The binder covers a patch of helix, loop and strand on a DUF6438 domain-containing protein from Cytophagia, a surface where charged side chains mix with small polar and aromatic ones. The binder is an 85-residue helical miniprotein. All the complexes described here are computed, as are the effects on binding, and nothing has been measured.

Target sequence, which may be one domain of the protein: MKKASIILMVLFFGCKAAQVNTEDARVVYMKKTPCMGTCPNYDISIFSNGNVVLNAREHVGMEGTFNAKLTDDQFASLMEAFESNDFFSYRDSYKSNKTDLPTTTISFKQDGEEKTIVDYDGAPQSLKDLEQKVDDLLELLDWKPVK

Starting binder: NPEANLNPEERERLERFVRTVERLLRLTGAAVNPAGRAVFIVKIAAKLRKLSPDQRRIHLAALQRTLRQHGVSDSLYDDVARAAQ

Predicted structure:
Amino acid sequence: MKKASIILMVLFFGCKAAQVNTEDARVVYMKKTPCMGTCPNYDISIFSNGNVVLNAREHVGMEGTFNAKLTDDQFASLMEAFESNDFFSYRDSYKSNKTDLPTTTISFKQDGEEKTIVDYDGAPQSLKDLEQKVDDLLELLDWKPVK
Amino acid sequence: NPEANLNPEERERLERFVRTVERLLRLTGAAVNPAGRAVFIVKIAAKLRKLSPDQRRIHLAALQRTLRQHGVSDSLYDDVARAAQ
């Protein structure tokens, strides 16, 4: 009985530790890769609580890891943009025979579902506009270095 | 064959409409749930009303075909078509 009680207590603490380590879910992700020029190279993660993490690598005007926070209105506007464009209805990828173009990878999570789109070339303008709305955050937000 | 004359943008829009129909059918349970059926009708009819008459006709044909592929009675199609006018 004492051994069984010790084992149960350890399992209980393990479950609590896992729950305590759970953060707000990432709801939007976007990654841009290099091109044969001065294309911005970064990734940005937007969480359900409005927190934002930017990893800026090249041609962004800053370098390293940064935090910011969306206002409630900015977060709502962004969620509405993904919803009104029917993000889950896009193809999983947009490709062409062209070479040396950058790739934009964009993800959205809603209602327990997550979709990721790999946009190389030929995406609908509405998806391009959505990608631009996320990219615009780089200039709109007040970025604070992580250190 | 109206679908044969779609340009790439129009064809992409139709394909996206079909995916939205399939997703909403699953999320609302419209095939078996009366409340979900009502939500499905309102949402799909609203999307159809935003289209030109020619595109709406094409999308309605795709809606009927998609619902039949999922074993859904034409009565749901009829209700959506009526609401989309």

At the outset the binder lays its first helix along the target, passing Tyr94 and Pro124 at one end, Phe88 to Arg91 in the middle and Glu113 at the other. From the second helix, binder Lys47 reaches target Asp86. Each variant is compared with its parent, the best design up to that point.

## Variant 1: positions 15, 23 and 27

The binder takes lysine in place of Glu15, isoleucine in place of Arg23 and proline in place of Leu27. In the parent, Glu15 forms a salt bridge with target Arg91, Arg23 lies against Phe88 and pairs with Glu113, and Leu27 only grazes Glu113.

Together these mutations are predicted to impair binding severely, and the binder cannot be placed reliably on the target. Charge repulsion from Arg91, a lost pairing with Glu113 and a proline-strained helix are all plausible causes that this variant cannot separate.

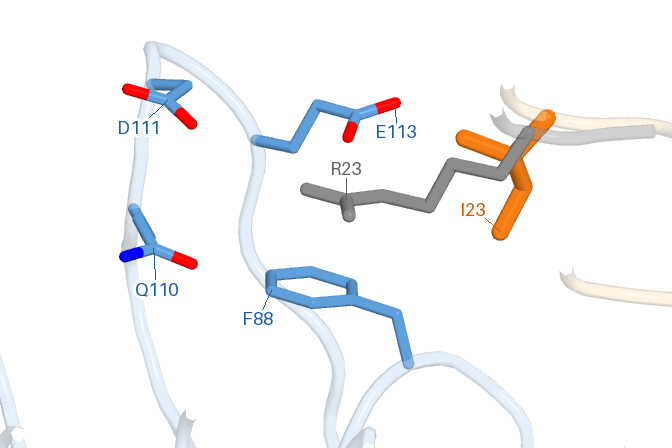
Isoleucine in place of Arg23, overlaid on the parent's pose near target Phe88, Asp111 and Glu113, with the old side chain gray, the new one orange and target residues blue. Throughout, dashed lines are the polar contacts of just the one model drawn; the text counts only contacts that most of the models share.

## Variant 2: positions 20, 26 and 27

This variant has isoleucine in place of both Thr20 and Arg26, and phenylalanine in place of Leu27. Thr20 lightly brushes target Asp86 and Ser89, Arg26 makes a salt bridge with Glu113, and Leu27 sits at the fringe of that same glutamate.

A large reduction in affinity is expected, again with no dependable model of the complex. All the new side chains are hydrophobic, and they probably make poor partners for the carboxylates and hydroxyl they would face.

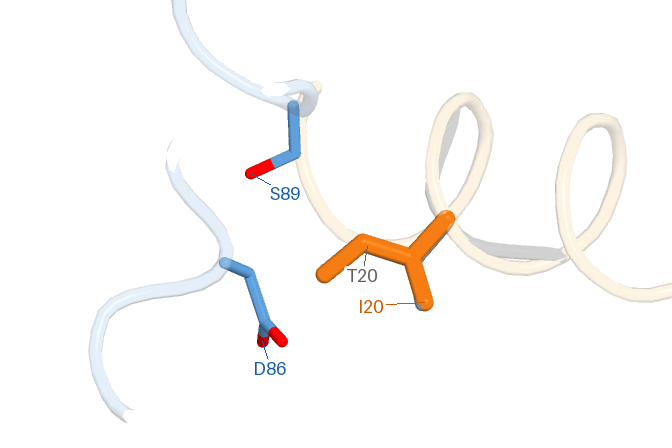
Isoleucine in place of Thr20, overlaid on the parent's pose beside target Asp86 and Ser89.

## Variant 3: position 23

Isoleucine in place of Arg23 now appears alone. The arginine rests on target Phe88 while its charged tip meets Glu113.

The mutation is expected to hurt badly, and it is enough by itself to leave the binding pose unresolved. Arginine can supply both a long surface for an aromatic ring and a positive charge for an acid. Short, branched isoleucine presumably lacks the reach as well as the charge.

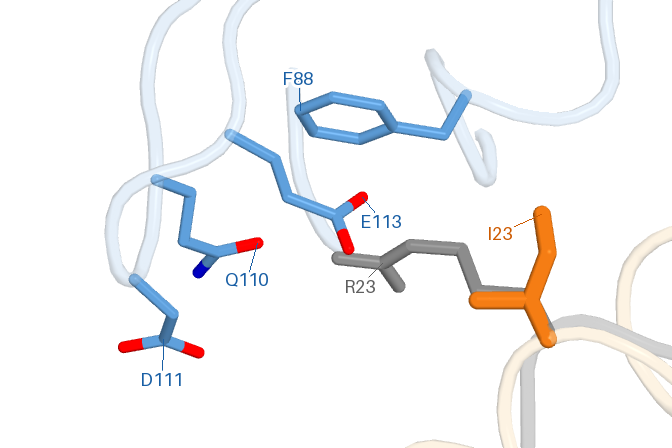
Isoleucine in place of Arg23, with target Phe88, Gln110, Asp111 and Glu113.

## Variant 4: position 15

Valine in place of Glu15 removes the binder's acid from a salt bridge with target Arg91.

Predicted binding is essentially unchanged, and the parent is kept. Val15 makes no lasting contact, and binder Glu12 stops packing against target Tyr94 and Pro124. These interactions seem to contribute little, so a salt bridge seen in a model is not necessarily one the interface depends on.

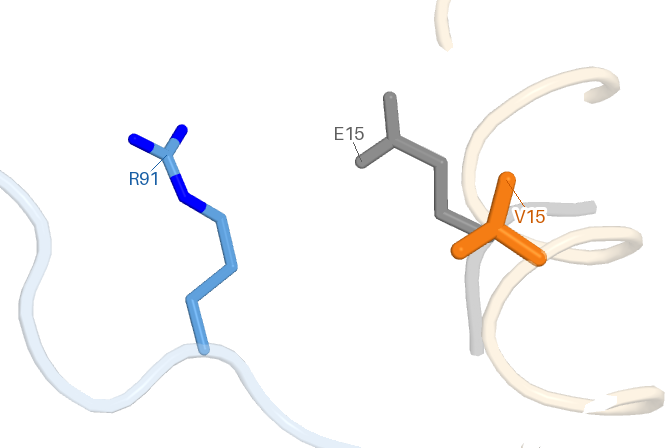
Valine in place of Glu15, with target Arg91.

## Variant 5: positions 12, 16 and 23

The mutations are arginine in place of Glu12, glutamine in place of Arg16 and glycine in place of Arg23. Glu12 pairs with target Arg91, hydrogen-bonds to Tyr94 and packs against Tyr94 and Pro124. Arg16 hydrogen-bonds to Ser89 and the backbone of Asn85 while lying on Ser89 and Tyr90. Arg23 spans Phe88 and Glu113.

The set is expected to reduce affinity sharply, and no credible pose emerges. Given variant 3, losing Arg23 could account for this alone, so the cost at positions 12 and 16 remains unknown.

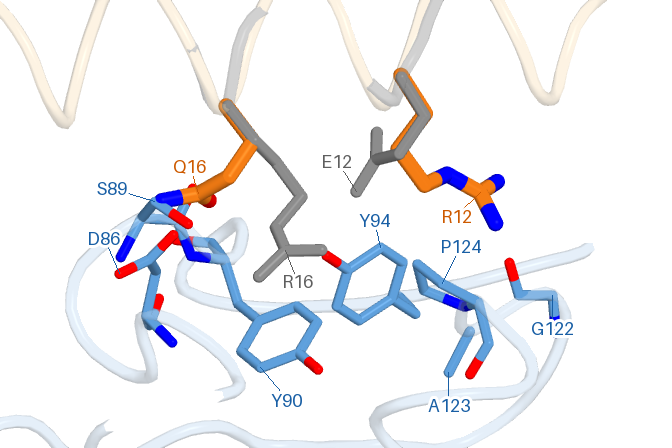
Glutamine in place of Arg16 and arginine in place of Glu12, overlaid on the parent's pose near target Asp86, Ser89, Tyr90, Tyr94 and Pro124.

## Variant 6: position 18

Here the binder has proline in place of Val18, a first-helix residue with no regular contact with the target.

This is predicted to improve binding greatly, and the variant becomes the parent. Pro18 does not engage the target either, but the contacts around it change. Binder Thr20 settles against target Asp86, Arg23 gains a salt bridge with Asp111, and Lys47 gains one with Glu83. Meanwhile Glu12 lets go of Tyr94, and Glu15 of Arg91. Proline cannot donate a backbone hydrogen bond and often bends a helix, so it may turn the binder's basic side chains toward the target's acids.

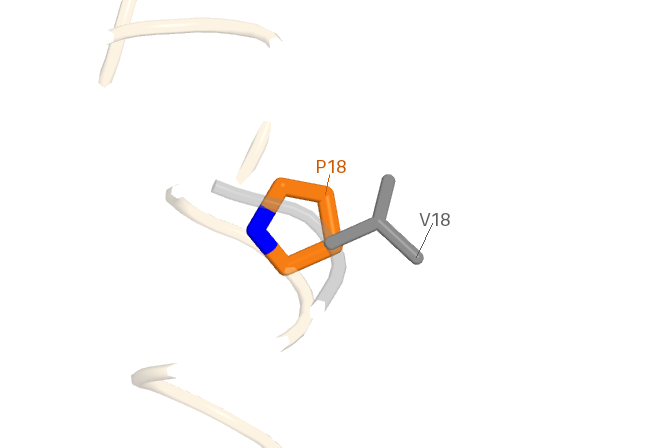
Proline in place of Val18, with no target residue near enough to be drawn.

## Variant 7: position 55

Leucine goes in place of Gln55, which lies in the binder's third helix and has no persistent target contact.

The mutation is expected to enhance affinity and is carried forward. Leu55 also stays off the target, while binder Arg13 begins to pack against target Asn85. Leucine favors helices and might steady the fold, but the contacts do not explain how the effect travels.

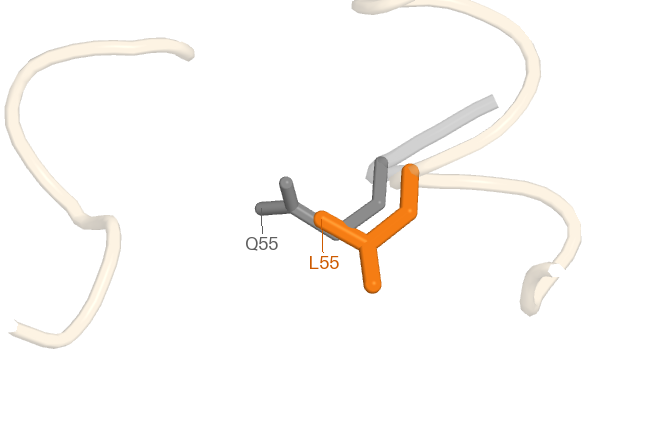
Leucine in place of Gln55, with no target residue close enough to show.

## Variant 8: position 9

Aspartate in place of Glu9 shortens a binder side chain that just skims target Gln125.

No real change in affinity is expected, so the parent stands. Asp9 keeps both the negative charge and the faint contact, suggesting that either length of acid will serve.

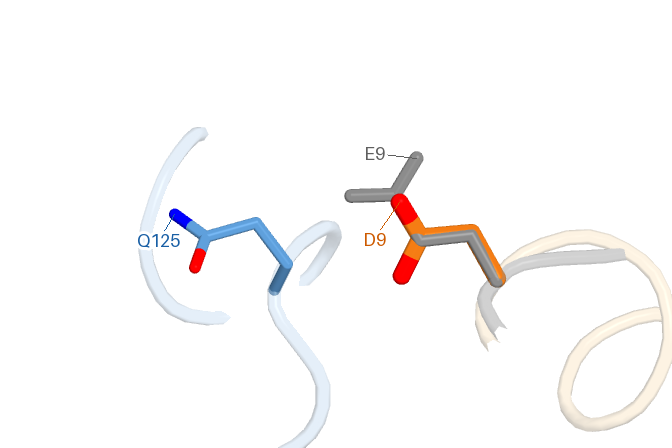
Aspartate in place of Glu9 near target Gln125, with the parent overlaid on the variant's pose.

## Variant 9: positions 9, 27 and 50

The binder receives tyrosine in place of Glu9 and phenylalanine in place of both Leu27 and Lys50. In this parent Glu9 skims target Gln125, Leu27 packs against Glu113, and Lys50 forms a salt bridge with Glu80.

The combination is expected to hurt considerably. The binder shifts, with Tyr9 hydrogen-bonding to target Asn85 and touching Ser126, Phe50 lying across Glu80, Glu83 and Ser84, and Phe27 scarcely reaching Glu113. Binder Glu12, Thr20 and Lys43 pick up polar contacts, but Arg13 loses its salt bridge to Asp86, Arg23 to Asp111 and Arg26 to Glu113. The new contacts apparently cannot make up for the lost charge pairs, though no single mutation can be blamed.

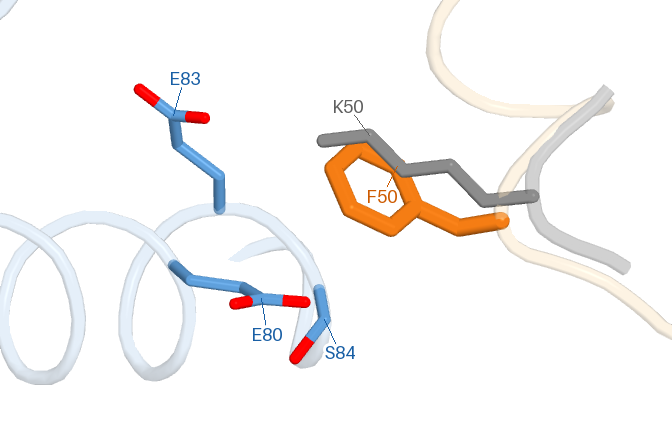
Phenylalanine in place of Lys50 beside target Glu80, Glu83 and Ser84, with the parent overlaid on the variant's pose.

## Variant 10: positions 2, 9 and 29

This variant carries aspartate in place of both Pro2 and Glu9, and lysine in place of Gly29. Pro2 and Gly29 are loop residues with no sustained target contact, and Glu9 grazes target Gln125.

The mutations are predicted to improve binding, and all three pass into the new parent. Asp2 and Lys29 stay clear of the target and Asp9 still grazes Gln125, so the contacts offer no explanation. Since Asp9 alone was neutral, the gain probably involves one or both loop changes.

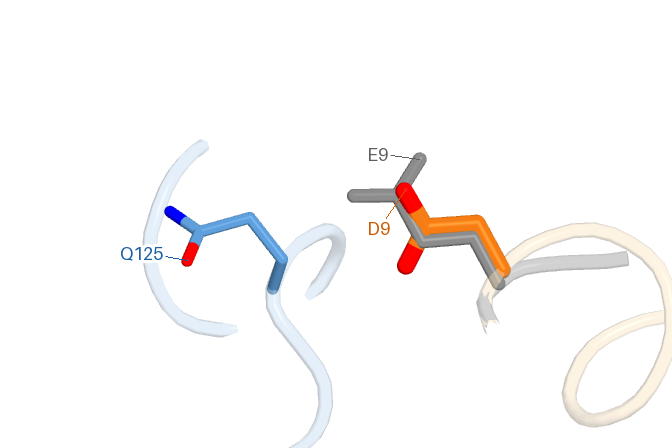
Aspartate in place of Glu9, with target Gln125.

## Variant 11: positions 2, 9 and 13

Proline in place of Asp2 and glutamate in place of Asp9 restore the starting residues, and are joined by glutamate in place of Arg13. Asp2 is off the interface and Asp9 brushes target Gln125. Arg13 hydrogen-bonds to the backbone of Ser84, packs against Asn85 and pairs with Asp86.

Affinity is expected to be reduced. None of the new residues keeps a contact, and binder Lys47 loses its salt bridge to target Glu83. An acid at position 13 is a likely mismatch for Asp86, although the reversions may also contribute.

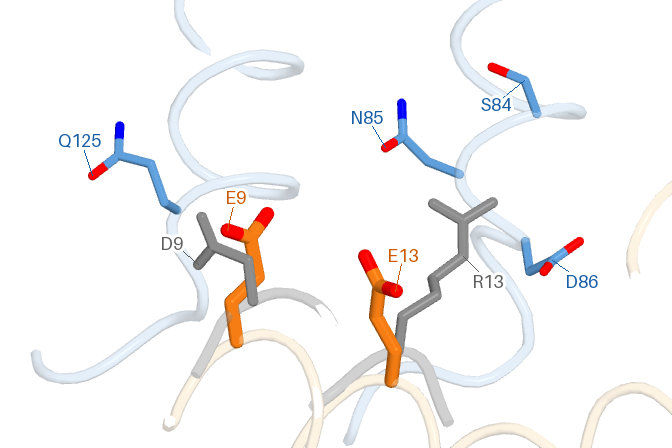
Glutamate in place of both Arg13 and Asp9, with target Ser84, Asn85, Asp86 and Gln125.

## Variant 12: position 13

The only mutation is leucine in place of Arg13, the binder's link to target Ser84, Asn85 and Asp86.

It is predicted to impair binding substantially. Leu13 merely packs against Asp86, to which binder Thr20 now hydrogen-bonds. Like glutamate, leucine has neither a positive charge nor a side-chain hydrogen-bond donor, which suggests that this site needs those features. The contacts do not show why this variant fares worse than the one with the charge reversal.

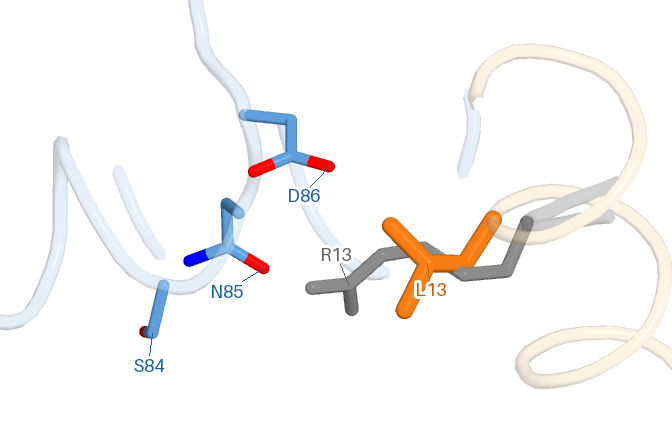
Leucine in place of Arg13, with target Ser84, Asn85 and Asp86.

## Variant 13: position 9

Threonine in place of Asp9 changes a binder residue whose sole contact is a glancing one with target Gln125.

This is expected to hurt a great deal. Thr9 loses that touch and binder Arg13 gains a hydrogen bond to target Asn85, changes too small to explain the result. Because glutamate and aspartate are interchangeable here, the negative charge may be what counts, perhaps by stabilizing the start of the helix.

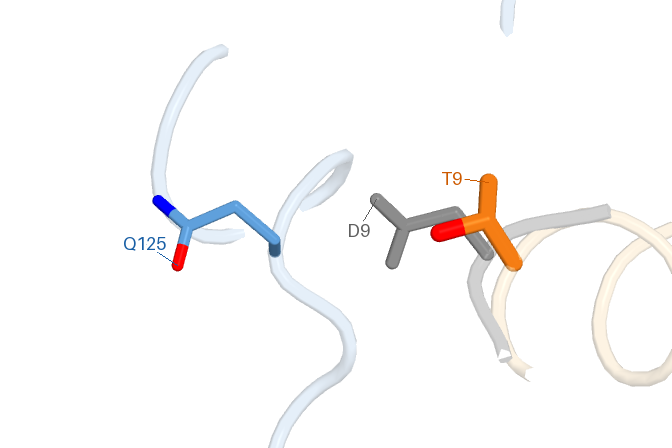
Threonine in place of Asp9, with target Gln125.

## Variant 14: position 26

Isoleucine in place of Arg26 is now tested alone, at the binder's salt bridge with target Glu113.

The predicted result is a steep reduction in affinity. Ile26 finds no stable partner, binder Arg23 loses its pairing with target Asp111, and Thr20 lifts off Asp86. Arg26 appears to anchor this end of the helix, holding its neighbors in position too.

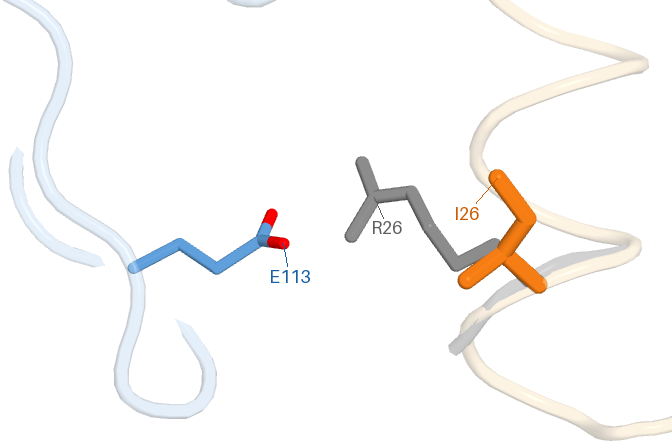
Isoleucine in place of Arg26, with target Glu113.

## Variant 15: positions 18, 20 and 29

The binder takes isoleucine in place of Pro18, leucine in place of Thr20 and glycine in place of Lys29. Of the old residues, only Thr20 consistently touches the target, packing against Asp86.

Binding is predicted to be strongly impaired. Leu20 still packs against Asp86, but binder Arg13 loses its hold on target Ser84, Asn85 and Asp86. The links from Glu12 to Tyr94 and from Glu15 to Arg91, which vanished when Pro18 arrived, return. That pattern fits the idea that the proline sets how the helix sits, although the other mutations may share responsibility.

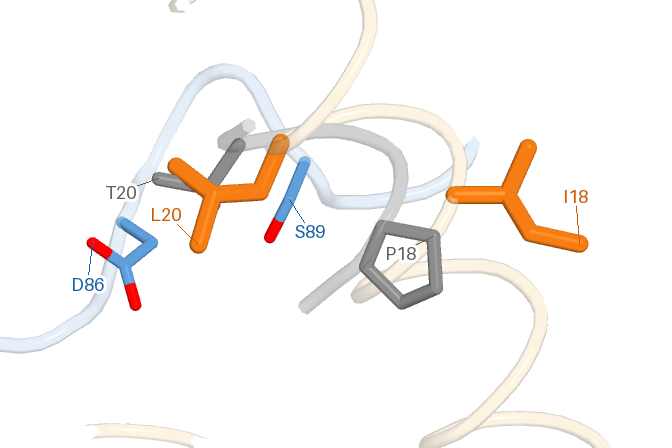
Leucine in place of Thr20 and isoleucine in place of Pro18, with target Asp86 and Ser89.

## Variant 16: positions 16, 19 and 26

This variant has phenylalanine in place of Arg16, glutamate in place of Arg19 and leucine in place of Arg26. Arg16 hydrogen-bonds to target Ser89 and the backbone of Asn85 and Asp86, and lies on Ser89 and Tyr90. Arg19 rests against Ser89, and Arg26 pairs with Glu113.

A major reduction in affinity is expected, and the complex no longer has a trustworthy pose. Stripping positive charge from a helix that faces an acidic surface is the likely cause. Replacing Arg26 was already costly alone, so the roles of Arg16 and Arg19 are not isolated.

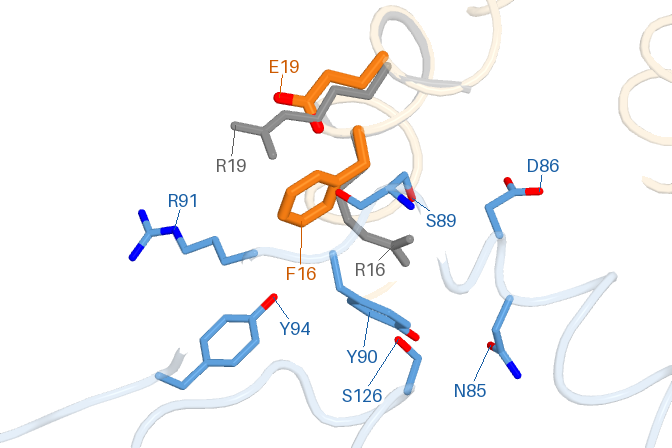
Phenylalanine in place of Arg16 and glutamate in place of Arg19, overlaid on the parent's pose near target Asn85, Asp86, Ser89, Tyr90 and Arg91.

## The resulting design

The best design overall is variant 10: NDEANLNPDERERLERFPRTVERLLRLTKAAVNPAGRAVFIVKIAAKLRKLSPDLRRIHLAALQRTLRQHGVSDSLYDDVARAAQ

It differs from the start by Asp2, Asp9, Pro18, Lys29 and Leu55. Its interface is modelled with confidence and its predicted binding is far better than the starting binder's, although none of these residues makes more than a glancing contact with the target.

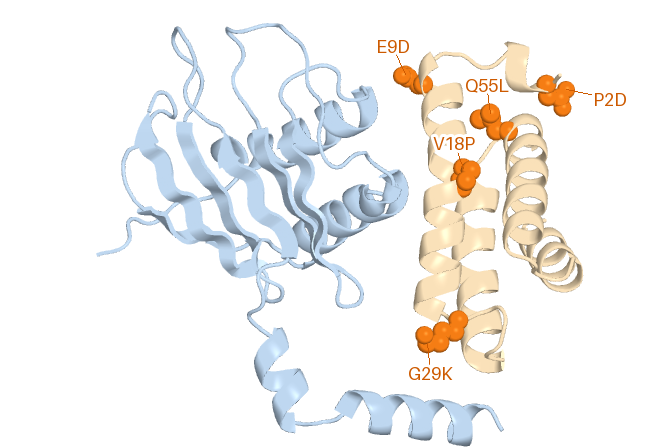
The whole final complex, with the target pale blue, the binder pale orange and side chains that differ from the start as orange spheres.

## What this target wants

The predictions favor long, positively charged side chains facing the target's acids. The firmest cases, each tested by a single mutation, are binder Arg13 at target Ser84, Asn85 and Asp86, Arg23 at Phe88, Asp111 and Glu113, and Arg26 at Glu113. Binder Arg16 hydrogen-bonds into the stretch from Asn85 to Ser89, Lys47 pairs with Glu83 and Asp86, and Lys50 pairs with Glu80. These look worth keeping, though none was changed alone. Binder Glu12, Arg19, Thr20 and Leu27 add packing, while the pairing of Glu15 with target Arg91 appears dispensable.

Away from the main contacts, the predictions favor proline at binder position 18, leucine at 55 and an acid at 9, with Asp2 and Lys29 supported only as part of a set. They argue against replacing the interface's basic residues with hydrophobic or acidic ones, even when the replacement makes new contacts.